Interviewer: The target is a DUF2922 domain-containing protein from Bacillaceae: MDKVLELYFITADEKTAKIQIEDPVEPVDEAKVRAAMNEMIASQAFKNSAGPYVSAKEARLVATTKTTYLF

The starting design is a 77-residue minibinder: MERIKRAARVLMRVLFKLGVKRPLRLGKKIMRKEVRLYGREEGLSPKEVEEIIREVDRLLEELDRELEEEARRAAHQ

Predicted starting complex, target first:
């Protein structure tokens, strides 16, 4: 099962930006994720069309399950 | 352009710290999106954007080698 760690940031224009990290190391270390997101914010190097990243909103570990029914 | 290079350096360091399985591949994927946004903001031609992507790819490859070397040394110390 492939997993994606989604990092959600709040931008200066109060919108949401997402960075997707495929195949994260598990278990996910919350402190390392928080530090990484804060480093990205502090760099002032990241933005999207709604402006630069100014704070961390949340991080999600997303797993997808697929069930196939053949007829 | 200085923002893009700074983003590349920070991103690769972050991906290595988080233990990403293929940091170079993911770094390129993320940074290509960032360069295209930069190109739209600056009004760059497709050719100019592709040149920047190639320059950033080379920077990411160099960073990947440096960070792999650092990780290897740390594992043996």
């Amino acid at each position: 099962m492939d997993k994606v760690l989604e990092l959600y940031f709040i931008t200066a224009d109060e919108k949401t930006a997402k960075i997707q990290i495929e195949d994260p190391v598990e278990p996910v270390d919350e402190a390392k994720v928080r530090a990484a997101m804060n480093e990205m914010i502090a760099s002032q190097a990241f933005k999207n069309s709604a402006g630069p990243y100014v704070s961390a909103k949340e991080a999600r570990l997303v797993a997808t399950t697929k069930t196939t029914y053949l007829f | 352009m200085e923002r893009i290079k700074r983003a590349a350096r920070v991103l690769m360091r972050v991906l290595f710290k988080l233990g990403v399985k293929r940091p170079l591949r993911l770094g390129k994927k993320i940074m290509r999106k960032e360069v295209r946004l930069y190109g739209r903001e600056e009004g760059l031609s497709p050719k100019e954007v592709e040149e920047i992507i190639r320059e950033v790819d080379r920077l990411l490859e160099e960073l990947d080698r440096e960070l792999e070397e650092e990780a290897r040394r740390a594992a043996h110390q």

How does it sit?

Designer: Its first helix lays Ala7, Val10, Leu11, Val14 and Leu18 along a largely hydrophobic target surface that includes Ala36, Met40 and Phe46. Its second helix covers the target's Ile19 and Ile21, and salt bridges line the edges. All structures and changes in binding here are computed, with none measured.

Interviewer: Each trial mutates the parent, the best binder so far. What comes of methionine in place of Arg3 and histidine in place of Val14?

Designer: Arg3 hydrogen-bonds to the target's Ala45 backbone, and Val14 touches its Ala36 and Met40. Predicted affinity is much lower. The backbone bond disappears, and histidine leaves target Met40 for Glu39, probably a poor polar fit for a hydrophobic site.

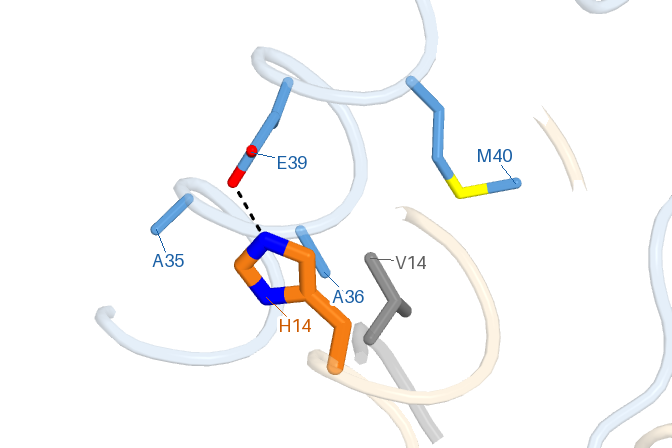
Histidine (orange) in place of Val14 (gray), with target Ala36, Glu39 and Met40 (blue). The close-ups each come from a single predicted structure, whose polar contacts are dashed; the text counts only contacts that most of the models share.

Interviewer: And tyrosine in place of both Arg22 and Glu34, with methionine in place of Lys29?

Designer: Lys29 forms a salt bridge with target Glu22; the other two only graze the target. The predicted effect is negative. Tyr34 reaches target Phe46, but losing the bridges to target Glu22 and Lys47 may outweigh that.

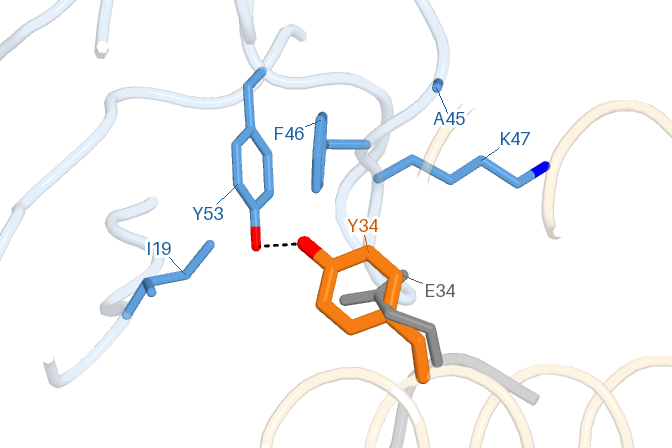
Tyrosine in place of Glu34, with target Phe46, Lys47 and Tyr53.

Interviewer: What about phenylalanine in place of Val14 and tyrosine in place of Leu18?

Designer: Both original residues rest against the target helix around Ala36. Predicted affinity drops sharply. The rings reach new partners, including target Leu7 and Val25, but binder Val10 and Leu11 lose contacts, suggesting that the bulk displaces the first helix.

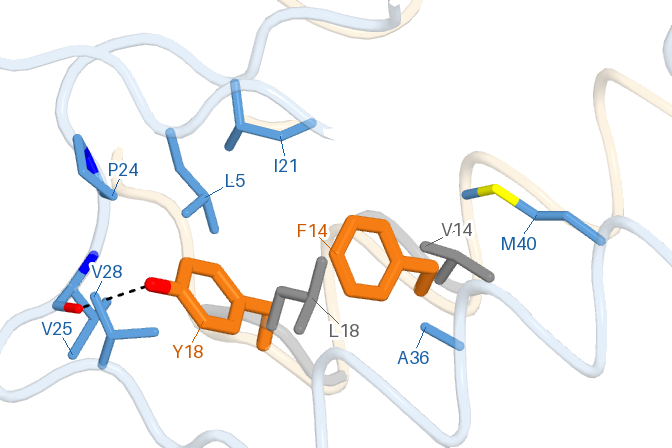
Phenylalanine in place of Val14 and tyrosine in place of Leu18, with target Ile21, Val25 and Met40.

Interviewer: Methionine in place of Leu18, with arginine in place of Glu41?

Designer: Leu18 touches target Lys32, Val33 and Ala36, while Glu41 pairs with target Lys47. Predicted affinity is lower. Methionine keeps only Ala36, and arginine puts a positive charge beside Lys47. Either could hurt, despite a new hydrogen bond to target Asn48.

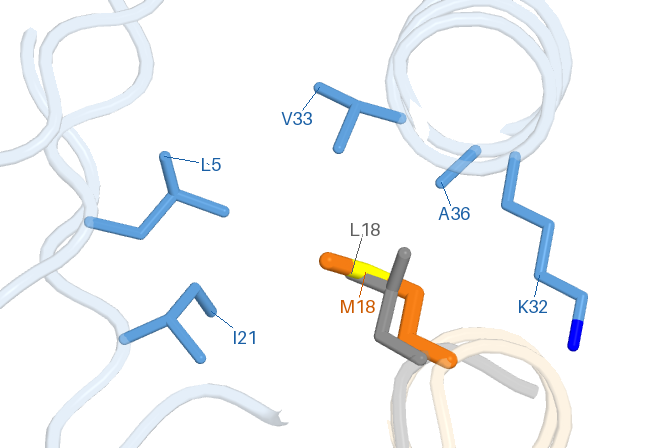
Methionine in place of Leu18, with target Lys32, Val33 and Ala36.

Interviewer: How about methionine in place of Arg6 and glutamine in place of Glu34?

Designer: Arg6 hydrogen-bonds to the target's Ser43 backbone; Glu34 skims its Lys47 and Tyr53. Predicted affinity is about unchanged, so the parent stays. The Ser43 bond goes while Gln34 gains one to the Lys47 backbone, possibly an even trade.

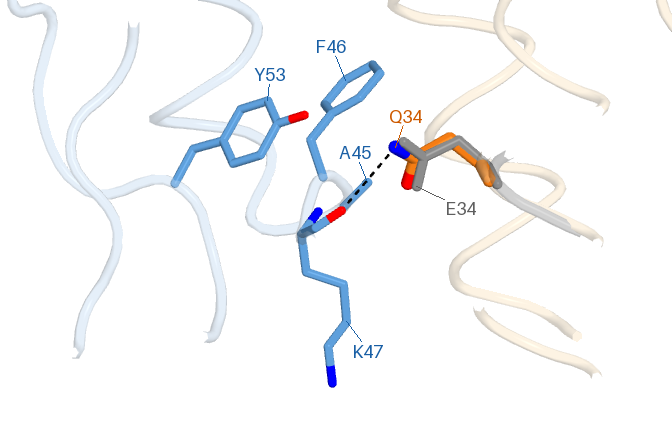
Glutamine in place of Glu34, with target Lys47 and Tyr53.

Interviewer: Isoleucine in place of Val20 and phenylalanine in place of Leu26?

Designer: Leu26 lies against target Ile21, which Val20 just brushes. Here the predicted effect is negative. Ile20 now meets Ile21, but Phe26 shifts to target Glu22, probably a poorer partner for a hydrophobic ring.

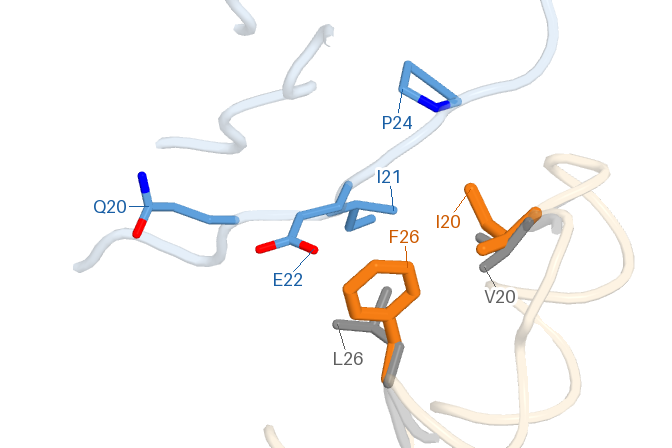
Isoleucine in place of Val20 and phenylalanine in place of Leu26, with target Ile21 and Glu22.

Interviewer: What of glutamate in place of Arg3, isoleucine in place of Val10 and tyrosine in place of Leu11?

Designer: Arg3 holds target Ala45, and the other two touch target Phe46. Predicted affinity is far lower. Glu3 pairs with target Lys47 and Tyr11 reaches target Ile19, yet binder Ala7, Ile30 and Leu37 lose contacts. Crowding around Phe46 may disturb both helices.

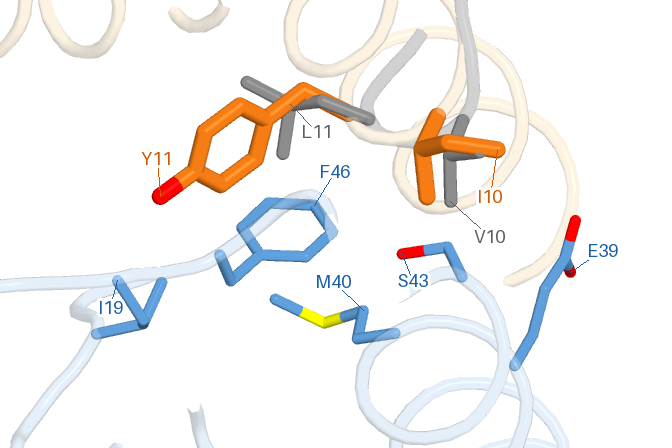
Isoleucine in place of Val10 and tyrosine in place of Leu11, with target Ile19, Met40 and Phe46.

Interviewer: Isoleucine in place of Ala7, proline in place of Lys29 and aspartate in place of Glu34?

Designer: On the target, Ala7 meets Ala45 and Phe46, Lys29 pairs with Glu22, and Glu34 makes little contact. The predicted effect is strongly negative. Ile7 keeps its partners, but the bridge is lost and Asp34 sits near the like-charged Glu22. Proline probably also distorts the second helix.

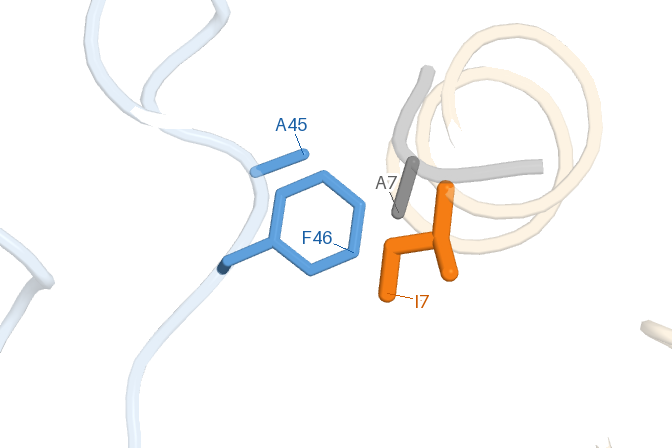
Isoleucine in place of Ala7, with target Ala45 and Phe46.

Interviewer: And glycine in place of Leu11, tryptophan in place of Leu26 and phenylalanine in place of Leu37?

Designer: These leucines touch target Phe46, Ile21 and Asn48, respectively. Predicted affinity falls a long way. Both rings add contacts, but glycine nearly abandons Phe46 and may loosen its helix.

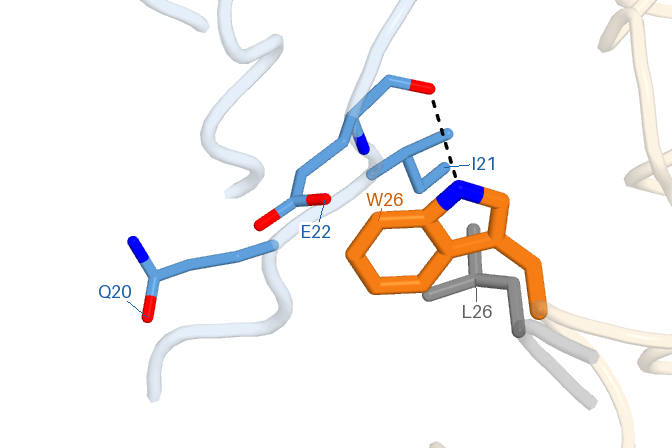
Tryptophan in place of Leu26, with target Gln20, Ile21 and Glu22.

Interviewer: Lysine in place of both Arg3 and Val20?

Designer: Arg3 bonds to the target's Ala45 backbone, while Val20 is scarcely engaged. Predicted affinity goes down. The binder gains backbone hydrogen bonds to target Asp23 and Val25, but Lys3 misses the Ala45 bond, which may matter more.

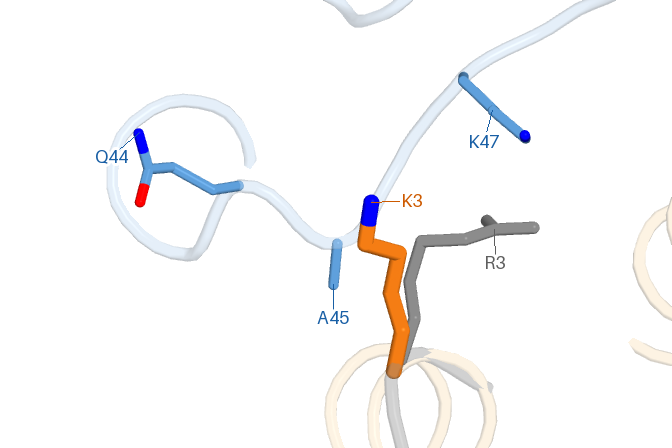
Lysine in place of Arg3, with target Gln44, Ala45 and Lys47.

Interviewer: What happens with alanine in place of both Lys17 and Ile30?

Designer: Lys17 pairs with target Glu39, and Ile30 covers target Ile19. The predicted effect is negative. Both interactions vanish, probably because alanine is too short, and binder Leu11 also loses target Phe46.

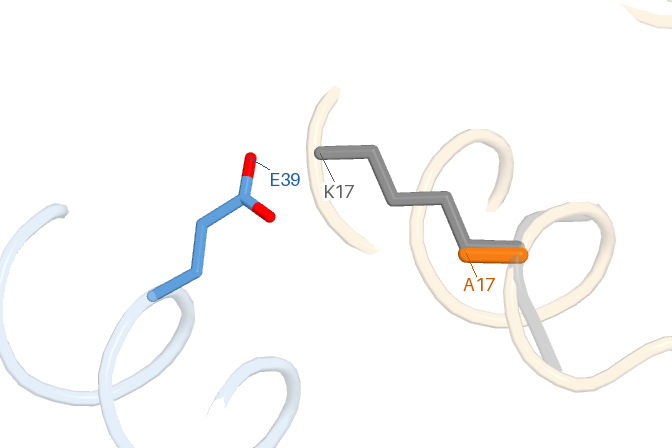
Alanine in place of Lys17, with target Glu39.

Interviewer: Glutamate in place of Lys17 and tryptophan in place of Glu41?

Designer: The originals form salt bridges with target Glu39 and Lys47. Predicted affinity hardly moves. Glu17 faces a like charge and binder Arg13 also loses its bridge, while tryptophan spreads over target Lys47, Asn48 and Ser49, perhaps compensating.

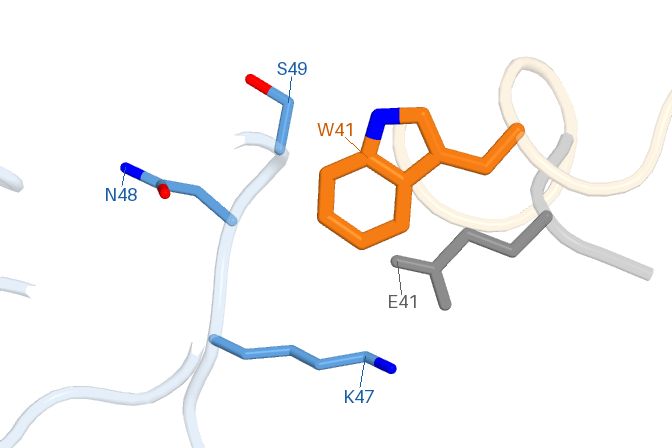
Tryptophan in place of Glu41, with target Lys47, Asn48 and Ser49.

Interviewer: How about glycine in place of Ala7, phenylalanine in place of Leu18 and threonine in place of Ile30?

Designer: Ala7 meets target Ala45 and Phe46, Leu18 rests on target Lys32, Val33 and Ala36, and Ile30 covers target Ile19. The predicted effect is strongly negative. The binder's placement is too uncertain for contacts to explain this, though altering three hydrophobic contact points together may undermine the fit.

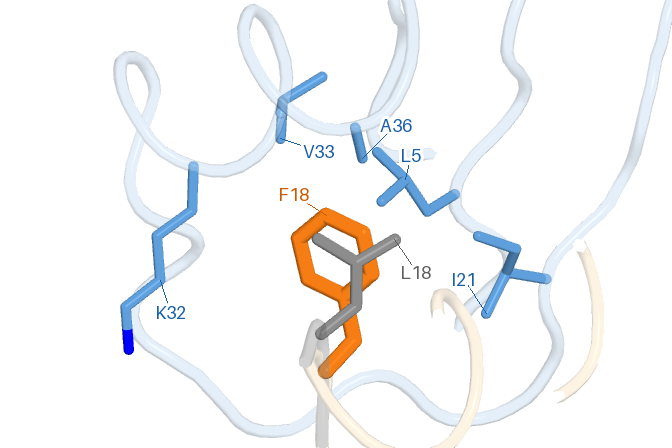
Phenylalanine in place of Leu18, with target Lys32, Val33 and Ala36.

Interviewer: Lysine in place of Arg13 and arginine in place of Lys21?

Designer: Arg13 pairs with target Glu39, and Lys21 grazes target Asp23. The predicted effect is neutral. Both mutations preserve the charge and those contacts, which likely explains it.

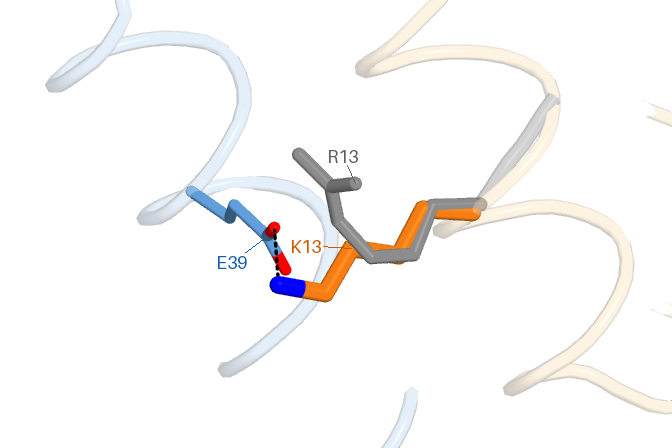
Lysine in place of Arg13, with target Glu39.

Interviewer: What about leucine in place of both Arg13 and Lys17?

Designer: Both pair with target Glu39. Predicted affinity stays roughly level. Leu13 has no lasting contact, while Leu17 settles against target Lys32, Ala35 and Ala36. The bridges may be worth little, or the new packing may replace them.

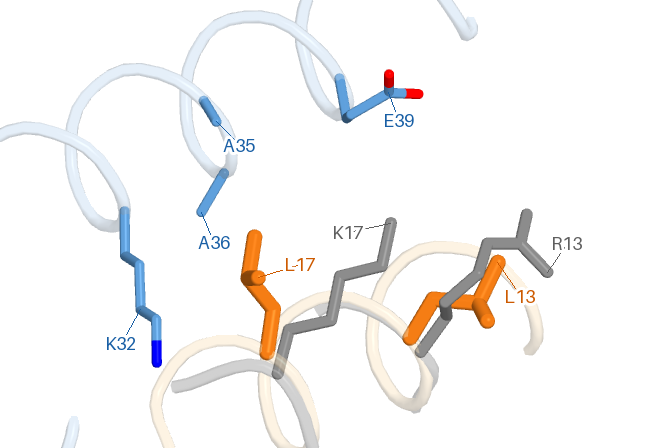
Leucine in place of Arg13 and Lys17, with target Lys32, Ala35, Ala36 and Glu39.

Interviewer: Alanine in place of Leu15 and glutamine in place of Glu34?

Designer: Leu15 touches target Ile21, and Glu34 skims target Lys47 and Tyr53. Predicted affinity is higher, and this becomes the parent. Gln34 hydrogen-bonds to the Lys47 backbone, possibly helped by an amide that can donate where glutamate cannot. Ala15 loses contact, so any benefit from it is unexplained. The same glutamine appears in an earlier neutral pair, and neither mutation can take sole credit.

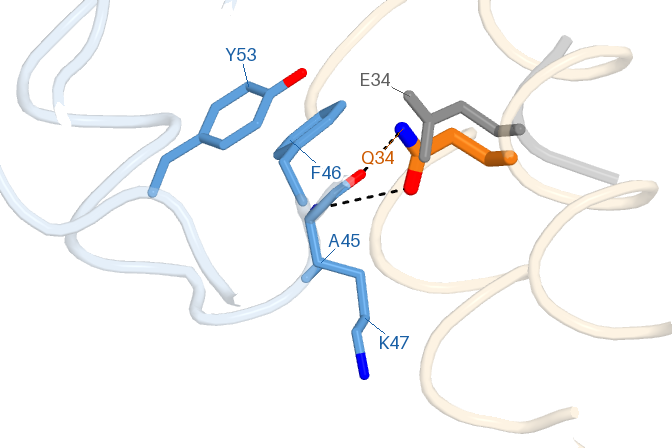
Glutamine in place of Glu34, with target Ala45, Phe46, Lys47 and Tyr53.

Interviewer: On that parent, what of isoleucine in place of Leu11 and valine in place of both Ile30 and Leu37?

Designer: On the target, Leu11 touches Phe46, Ile30 touches Ile19, and Leu37 touches Lys47 and Asn48. The predicted effect is positive, and all three are kept. Those partners remain, Ile11 adds target Met40, and binder Val30 and Gln34 now reach Phe46, although Val10 and Val14 shed some contacts. Compact branched side chains may let the helices close around Phe46.

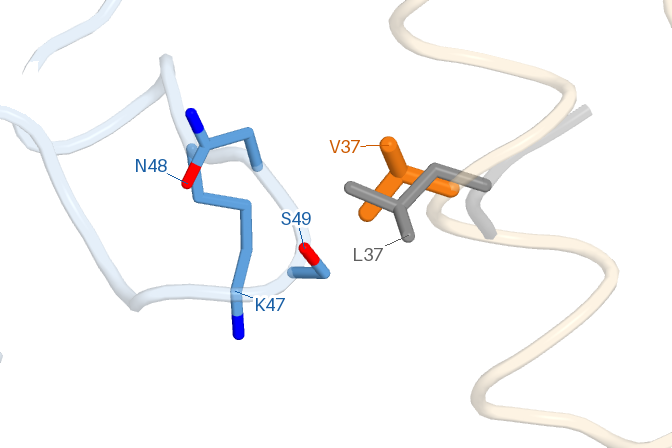
Valine in place of Leu37, with target Lys47, Asn48 and Ser49.

Interviewer: Which design comes out best overall?

Designer: The predictions favor the one carrying Ile11, Ala15, Val30, Gln34 and Val37: MERIKRAARVIMRVAFKLGVKRPLRLGKKVMRKQVRVYGREEGLSPKEVEEIIREVDRLLEELDRELEEEARRAAHQ

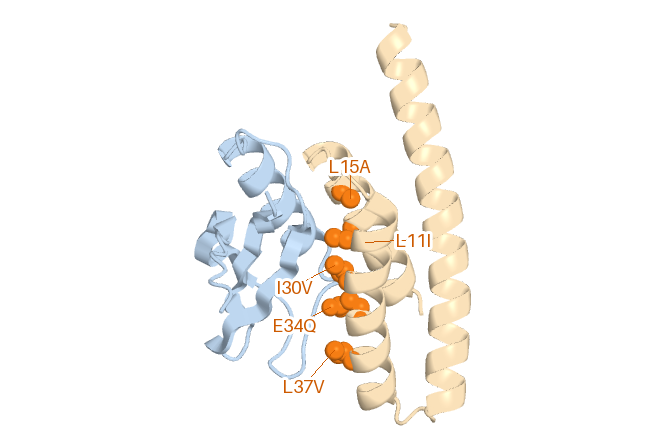
The final complex, with the target pale blue, the binder pale orange and the changed side chains as orange spheres.

Interviewer: So what does this target want from a binder?

Designer: The predictions favor small to medium aliphatic side chains: binder positions 7, 10, 11 and 30 around target Phe46, 14 and 18 against Ala36, 26 on Ile21, and 37 beside Lys47 and Asn48. They also favor hydrogen bonds to the target's loop backbone from Arg3 and Gln34. The salt bridges from positions 13 and 17 appear replaceable when packing is gained.

They disfavor designs with aromatic rings at 11, 14, 18 or 26, glycine or proline introduced into the contacting helices, or a positive charge at 41. Since every trial combines mutations, these preferences are inferences from patterns.